Scientist: The target is an allene oxide cyclase barrel-like domain-containing protein from Pseudonocardiaceae. The site offers a strand edge with backbone groups to pair, flanked by loops that mix nonpolar and charged side chains. How does a small binder satisfy both kinds of chemistry?

The target sequence is: MKVQPWLVALALAGTLVGADHAGQRQATIELTAKRTLMSAPANIAVGAGFLSGGELTDGQGRAKVGEGFSHCGVLSVSVAVPPAVTTQCTSTFRLQEGELHLSGLREYRSIAGGFEPTAMAVTGGTGKYSTARGEAKVTRVTAADRADVGYRFTITLTD

The starting binder, 63 residues long, is: NETFIYTQEQANEVYQAVQDYIKKYKKGKNPKPPKFTKKEKVLAVQLFADSESFDIVKEVVKQ

Here is the predicted structure of the unmutated complex.
Amino acid sequence: MKVQPWLVALALAGTLVGADHAGQRQATIELTAKRTLMSAPANIAVGAGFLSGGELTDGQGRAKVGEGFSHCGVLSVSVAVPPAVTTQCTSTFRLQEGELHLSGLREYRSIAGGFEPTAMAVTGGTGKYSTARGEAKVTRVTAADRADVGYRFTITLTD
Amino acid sequence: NETFIYTQEQANEVYQAVQDYIKKYKKGKNPKPPKFTKKEKVLAVQLFADSESFDIVKEVVKQ
Repeated sequence: MKVQPWLVALALAGTLVGADHAGQRQATIELTAKRTLMSAPANIAVGAGFLSGGELTDGQGRAKVGEGFSHCGVLSVSVAVPPAVTTQCTSTFRLQEGELHLSGLREYRSIAGGFEPTAMAVTGGTGKYSTARGEAKVTRVTAADRADVGYRFTITLTD
Repeated sequence: NETFIYTQEQANEVYQAVQDYIKKYKKGKNPKPPKFTKKEKVLAVQLFADSESFDIVKEVVKQ
């Protein structure tokens, strides 16, 4: 294996083509989702579906910026007590400048209690977000003495 | 097969009623269990599925 200066330069030129990649900016959107409406099956079984809706506020949870909606289907129910319920979900965030669309798995111990922290893919959108791709990191924001269900979405767009 | 629609406010009302019942039960006050609709019983089970007091919740949903 010979290391030539210009082979290194070609690798650096390939790295400089990757510098086009390094010049690409990532936008980060932080949203707080507060669940306000839910439909749920009385019996949790594989193939059951459910819907949820909620209000989206900015990352500080102060100003309403839109609405979020999800549709989920139950893929598996573990034998644990309580069971872990694995679901495939799609979500649509309706924001002022367009929609963001997300997809991923969510783990529930109970549907009413909300899902465990997870990640979701940004699969696209509309309007401003028509070419959006990326990932949302989702964590819980709940009060211990209430049934409120809320999430913090940290969305990194790579387009 | 039955699907229920509920608001988060309705879920919070069920949660609070069950918590109040559990608290009095554990203090030995012999409280009357809240009277729940079928929807509210489903919510109570789901909201307390991971609770250490779930045996007490089962008494509420038997009504």

Colleague: It lays its first strand along the target's Thr36 to Ala42, while its two helices reach the neighboring loops. The structures and effects we discuss come from a prediction model, and real binding may differ.

Scientist: The first trial is Y6K. The binder's Tyr6 pairs backbones with the target's Met38 and rests against it. What happens?

Colleague: The swap is predicted to impair binding. The model cannot place this variant reliably, so its contacts are unknown. Charged lysine is probably a poor substitute for a ring beside methionine.

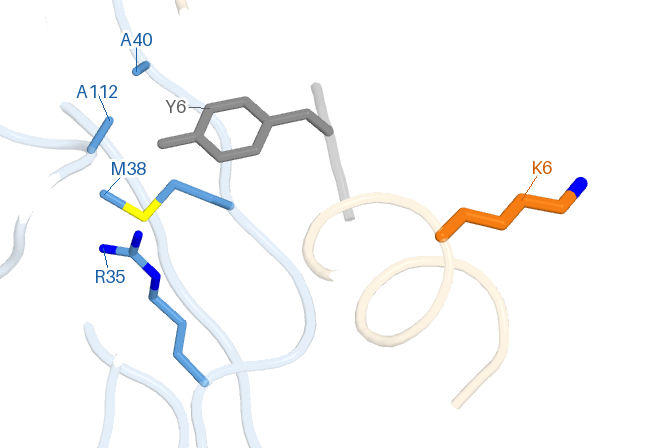
Y6K, overlaid on the earlier pose, with the old side chain gray, the new one orange and the target's Arg35, Met38, Ala40 and Ala112 blue. Each close-up shows one of several predicted models, with close polar atoms joined by dashes; a bond that most other predictions lack is treated as absent in the text.

Scientist: What about L43F? Leu43, in the binder's second helix, only grazes the target's Ala112.

Colleague: That variant is less likely to bind, by the model. Its placement is uncertain too. Perhaps the bulkier ring disturbs how the helix sits, but that is a guess.

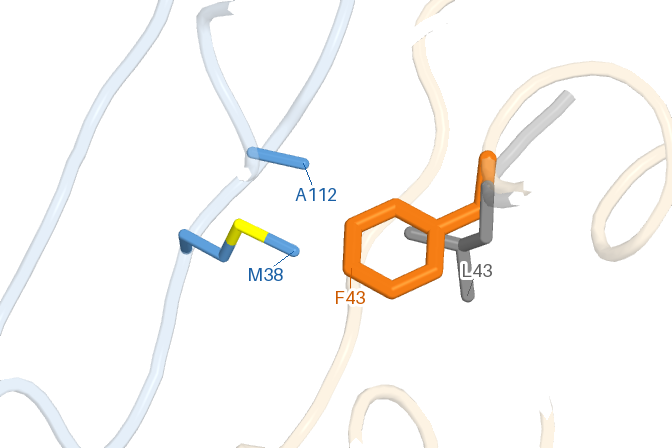
L43F with the target's Met38 and Ala112.

Scientist: And Q16M? Gln16, in the binder's first helix, just brushes the target's Asp145.

Colleague: Predicted binding is about the same. Methionine makes equally little contact, so the starting design remains the incumbent, our best so far.

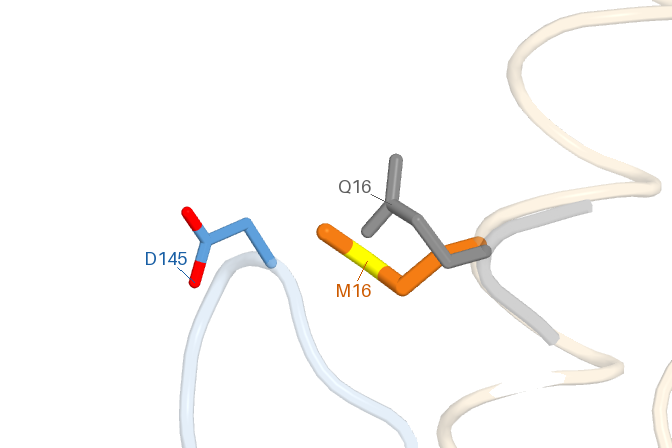
Q16M near the target's Asp145.

Scientist: K29E reverses a charge in a binder loop, where Lys29 has no lasting contact with the target.

Colleague: It is expected to enhance affinity, and joins the incumbent. Glu29 also stays clear of the target, while the binder's Asn1 gains contact and hydrogen bonds with the target's Asn43. The contacts don't explain how that distant change comes about.

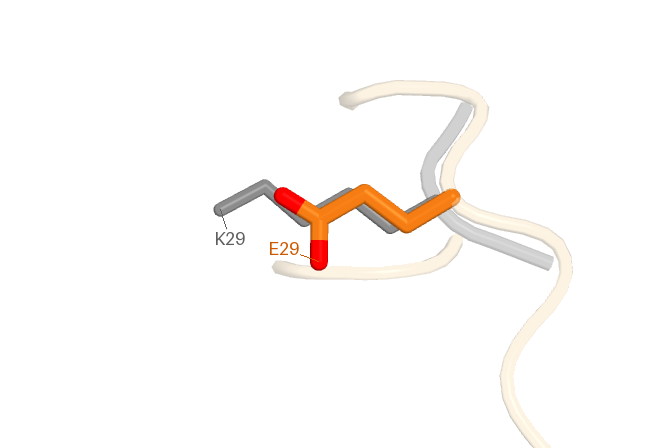
K29E, with no target residue close enough to draw.

Scientist: Next is A11I, in the first helix. Ala11 scarcely reaches the target's Ala147.

Colleague: The model predicts a large boost to binding, and the swap is kept. Ile11 lies against the target's Met38, probably covering nonpolar surface that alanine leaves open. Elsewhere, the binder's Gln46 trades packing against the target's Ala112 for a hydrogen bond to the Ile111 backbone, and the binder's Asn12 loses its bond to Asp148.

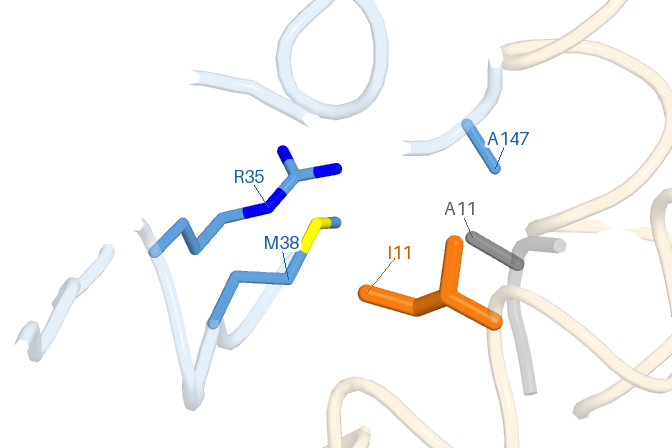
A11I among the target's Arg35, Met38 and Ala147.

Scientist: How does N1Q fare? The binder's Asn1 sits against the target's Asn43 and hydrogen bonds to the backbone there and at Ala42.

Colleague: This is expected to be a weaker binder. Gln1 keeps the Asn43 backbone bond and touches Pro41, but misses Ala42. The binder's Asp50 also loses its salt bridge to the target's Arg109. An extra methylene may put the amide out of register.

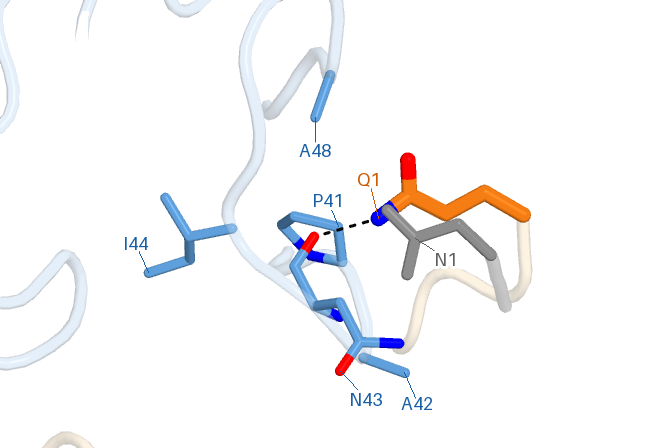
N1Q by the target's Pro41, Ala42 and Asn43.

Scientist: Take Q8L. Gln8, in the first helix, pairs backbones with the target's Thr36, leans on it, and hydrogen bonds to Arg35 and the Ala147 backbone.

Colleague: Expected affinity hardly moves, and the incumbent stays. Leu8 preserves the Thr36 contacts without the other bonds, and the binder's Gln46 regains packing against Ala112. Exposed hydrogen bonds may be worth little here, since water competes for them.

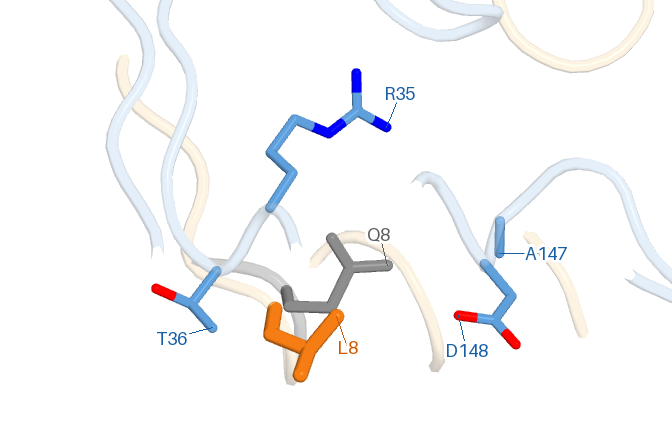
Q8L with the target's Arg35, Thr36, Ala147 and Asp148.

Scientist: What does Y15W do? Tyr15, farther along that helix, rests on the target's Arg146 and Ala147.

Colleague: The variant is about as likely to bind, by the model. Trp15 covers Asp145 and Ala147 instead, so either ring seems to suit this loop. Tyrosine stays.

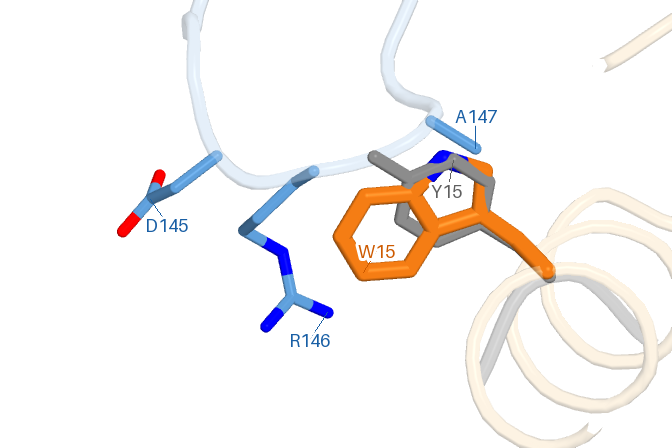
Y15W against the target's Asp145, Arg146 and Ala147.

Scientist: And I11Q, where the binder's Ile11 lies against the target's Met38?

Colleague: Binding is predicted to diminish sharply. Gln11 still touches Met38 and hydrogen bonds to the target's Arg35, but the binder's Gln8 loses its own Arg35 bond, and the Asp50 salt bridge goes. Alongside the alanine result, this suggests the position needs both bulk and nonpolar character.

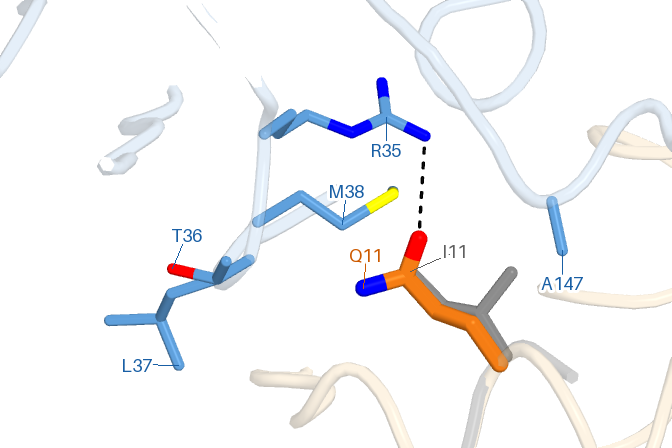
I11Q near the target's Arg35, Met38 and Ala147.

Scientist: Consider F4A. Phe4, in the binder's first strand, pairs backbones with the target's Ala40 and covers Ala42.

Colleague: The model expects a much weaker binder. Ala4 keeps the pairing but no longer reaches Ala42, and the binder's Asn1 loses its bonds to the target backbone. The binder's Thr3 gains contact with Ala40, yet the ring's packing appears to be what steadies this end of the strand.

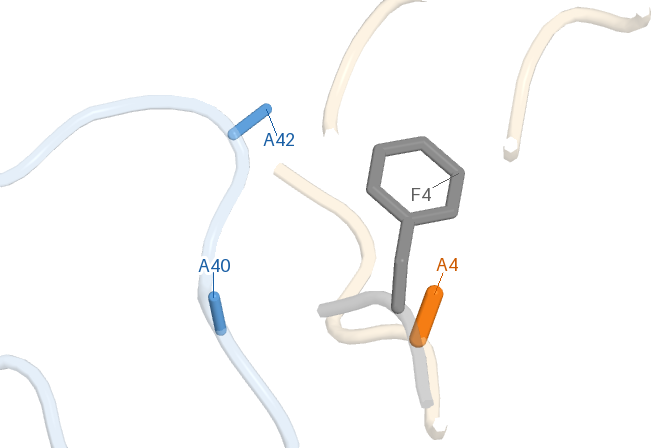
F4A beside the target's Ala40 and Ala42.

Scientist: On the same strand there is T7F. Thr7 only skims the target's Thr36 and Leu37.

Colleague: No real change in binding is predicted, so threonine remains. Phe7 settles on Leu37 while the binder's Ile5 loses that contact, which looks like an even exchange.

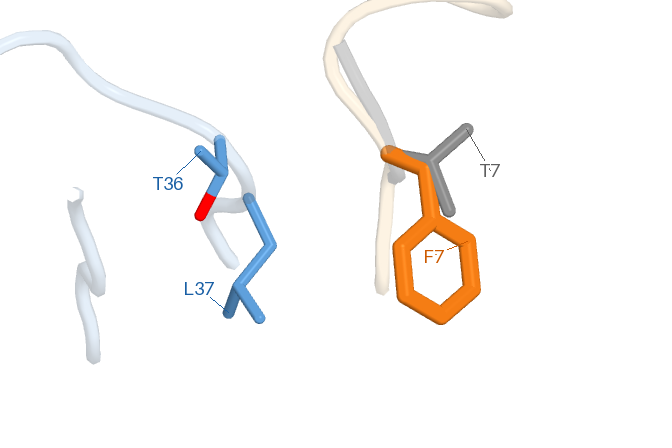
T7F near the target's Thr36 and Leu37.

Scientist: What about N1D? The binder's Asn1 still touches the target's Asn43 and bonds to the Ala42 and Asn43 backbone.

Colleague: It is expected to reduce affinity. Asp1 bonds to Asn43 but loses the backbone bonds, and the binder's Phe4 slips off Ala42, despite small gains elsewhere. Aspartate's side chain cannot donate hydrogen bonds and glutamine's is longer, so asparagine may offer the needed donor at the needed reach.

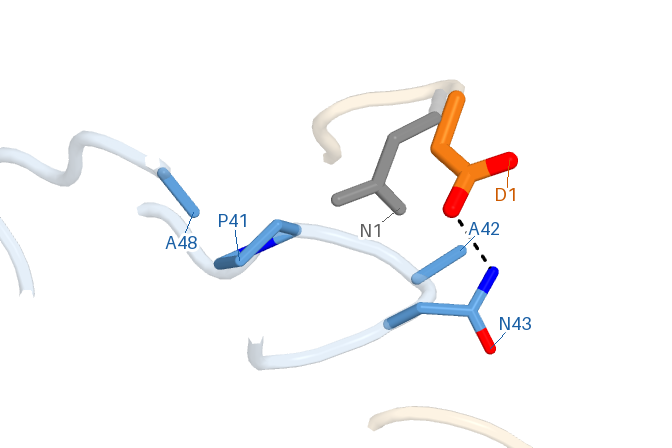
N1D with the target's Pro41, Ala42 and Asn43.

Scientist: Then N12S, in the first helix. In the incumbent, Asn12 makes only glancing contact with the target's Ala147 and Asp148.

Colleague: Predicted binding stays level, and the swap is not kept. Ser12 is just as peripheral. The binder's Leu47 gains a backbone hydrogen bond to the target's Arg146 while Gln8 loses its Arg35 bond, changes that may cancel.

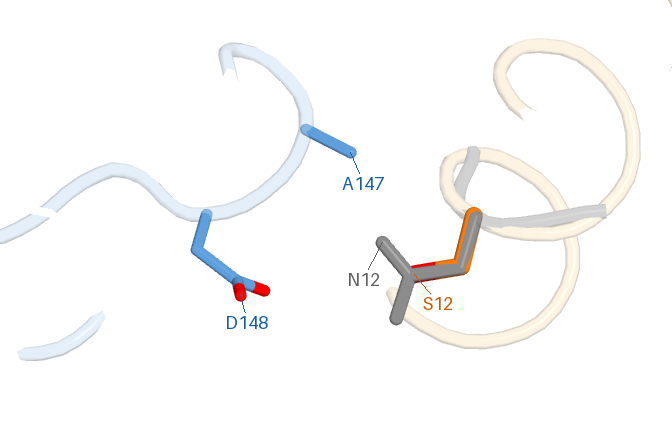
N12S near the target's Ala147 and Asp148.

Scientist: How about A49M? Ala49, in the loop after the binder's second helix, hardly meets the target's Pro82 and Ser110.

Colleague: By the model, it is neither more nor less likely to bind, so the incumbent holds. Met49 reaches Pro83 and Ser110, but the binder's Phe4 and Asp50 lose packing against Ala42 and Arg109 respectively, possibly offsetting the gain.

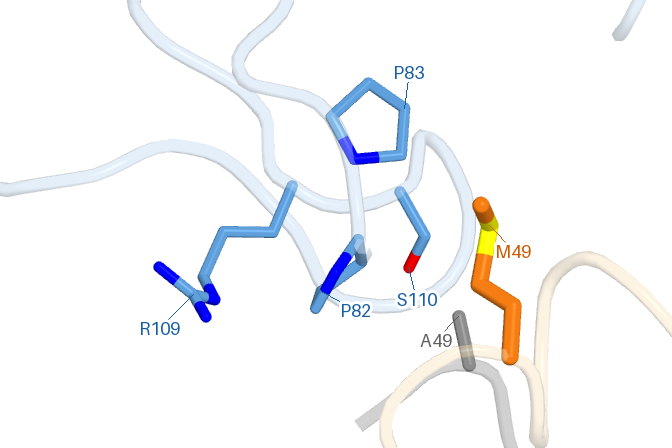
A49M among the target's Pro82, Pro83, Arg109 and Ser110.

Scientist: And A49I, replacing that same alanine at the fringe of Pro82 and Ser110?

Colleague: That swap is predicted to improve binding, and enters the incumbent. Ile49 nestles against the target's Val81 and Pro82 with no losses elsewhere. A compact, branched side chain seems to fit this nonpolar patch better than long, flexible methionine.

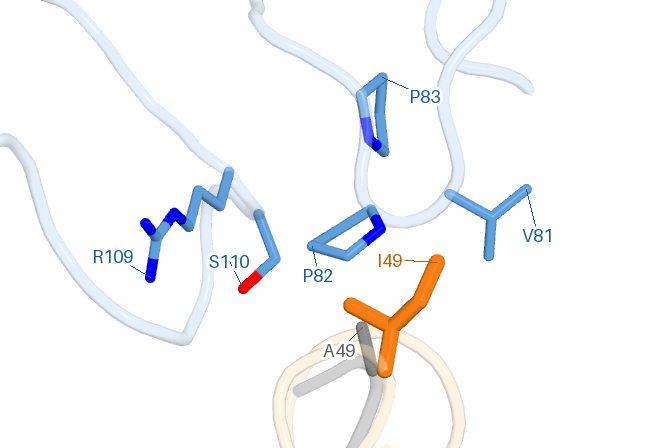
A49I with the target's Val81, Pro82, Pro83 and Ser110.

Scientist: What happens with F4L? The binder's Phe4 pairs with the target's Ala40 and covers Ala42.

Colleague: Leucine is predicted to diminish binding. Leu4 retains both contacts, but the binder's Val42 loses the target's Ala42, and Gln46 loses packing against the target's Ile111. The predicted penalty is milder than with alanine, suggesting that leucine only partly replaces the ring's bulk.

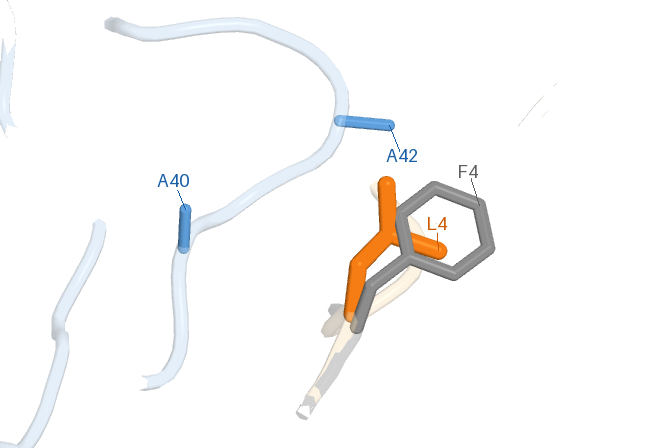
F4L beside the target's Ala40 and Ala42.

Scientist: Which design comes out best overall?

Colleague: The one carrying K29E/A11I/A49I. It is expected to be a much stronger binder than the start, and its interface is modelled with confidence.

Its sequence is: NETFIYTQEQINEVYQAVQDYIKKYKKGENPKPPKFTKKEKVLAVQLFIDSESFDIVKEVVKQ

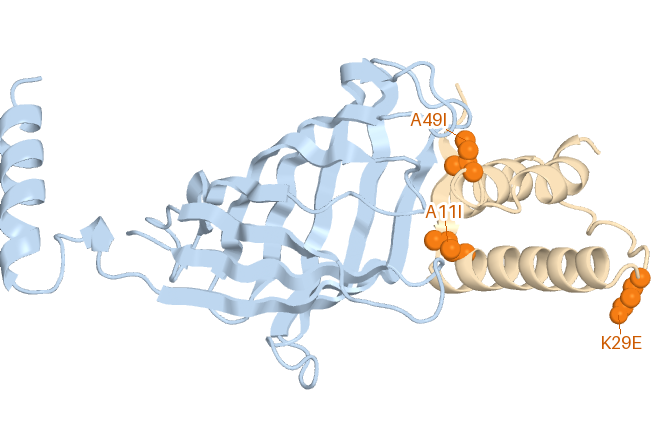
The final complex, with the target pale blue, the binder pale orange and the side chains that differ from the start as orange spheres.

Scientist: So what does this target want from a binder?

Colleague: The predictions favor backbone pairing along the target's Thr36 to Ala42, reinforced by nonpolar side chains: the binder's Phe4 over Ala42, and Tyr6 and Ile11 against Met38. They also favor Asn1 bonding to the target's Ala42 and Asn43, and branched Ile49 against Val81 and Pro82. The binder's Gln46 grips the target's Ser110 to Ala112 and Asp50 pairs with Arg109, though no trial tests either directly. Glu29 is favored for unclear reasons.

Binder positions 7, 8, 12, 15 and 16 tolerate the swaps tried, so an added contact is not automatically a gain. The predictions argue against shrinking Phe4, putting lysine or glutamine at the positions facing Met38, lengthening or charging Asn1 and, more tentatively, enlarging Leu43.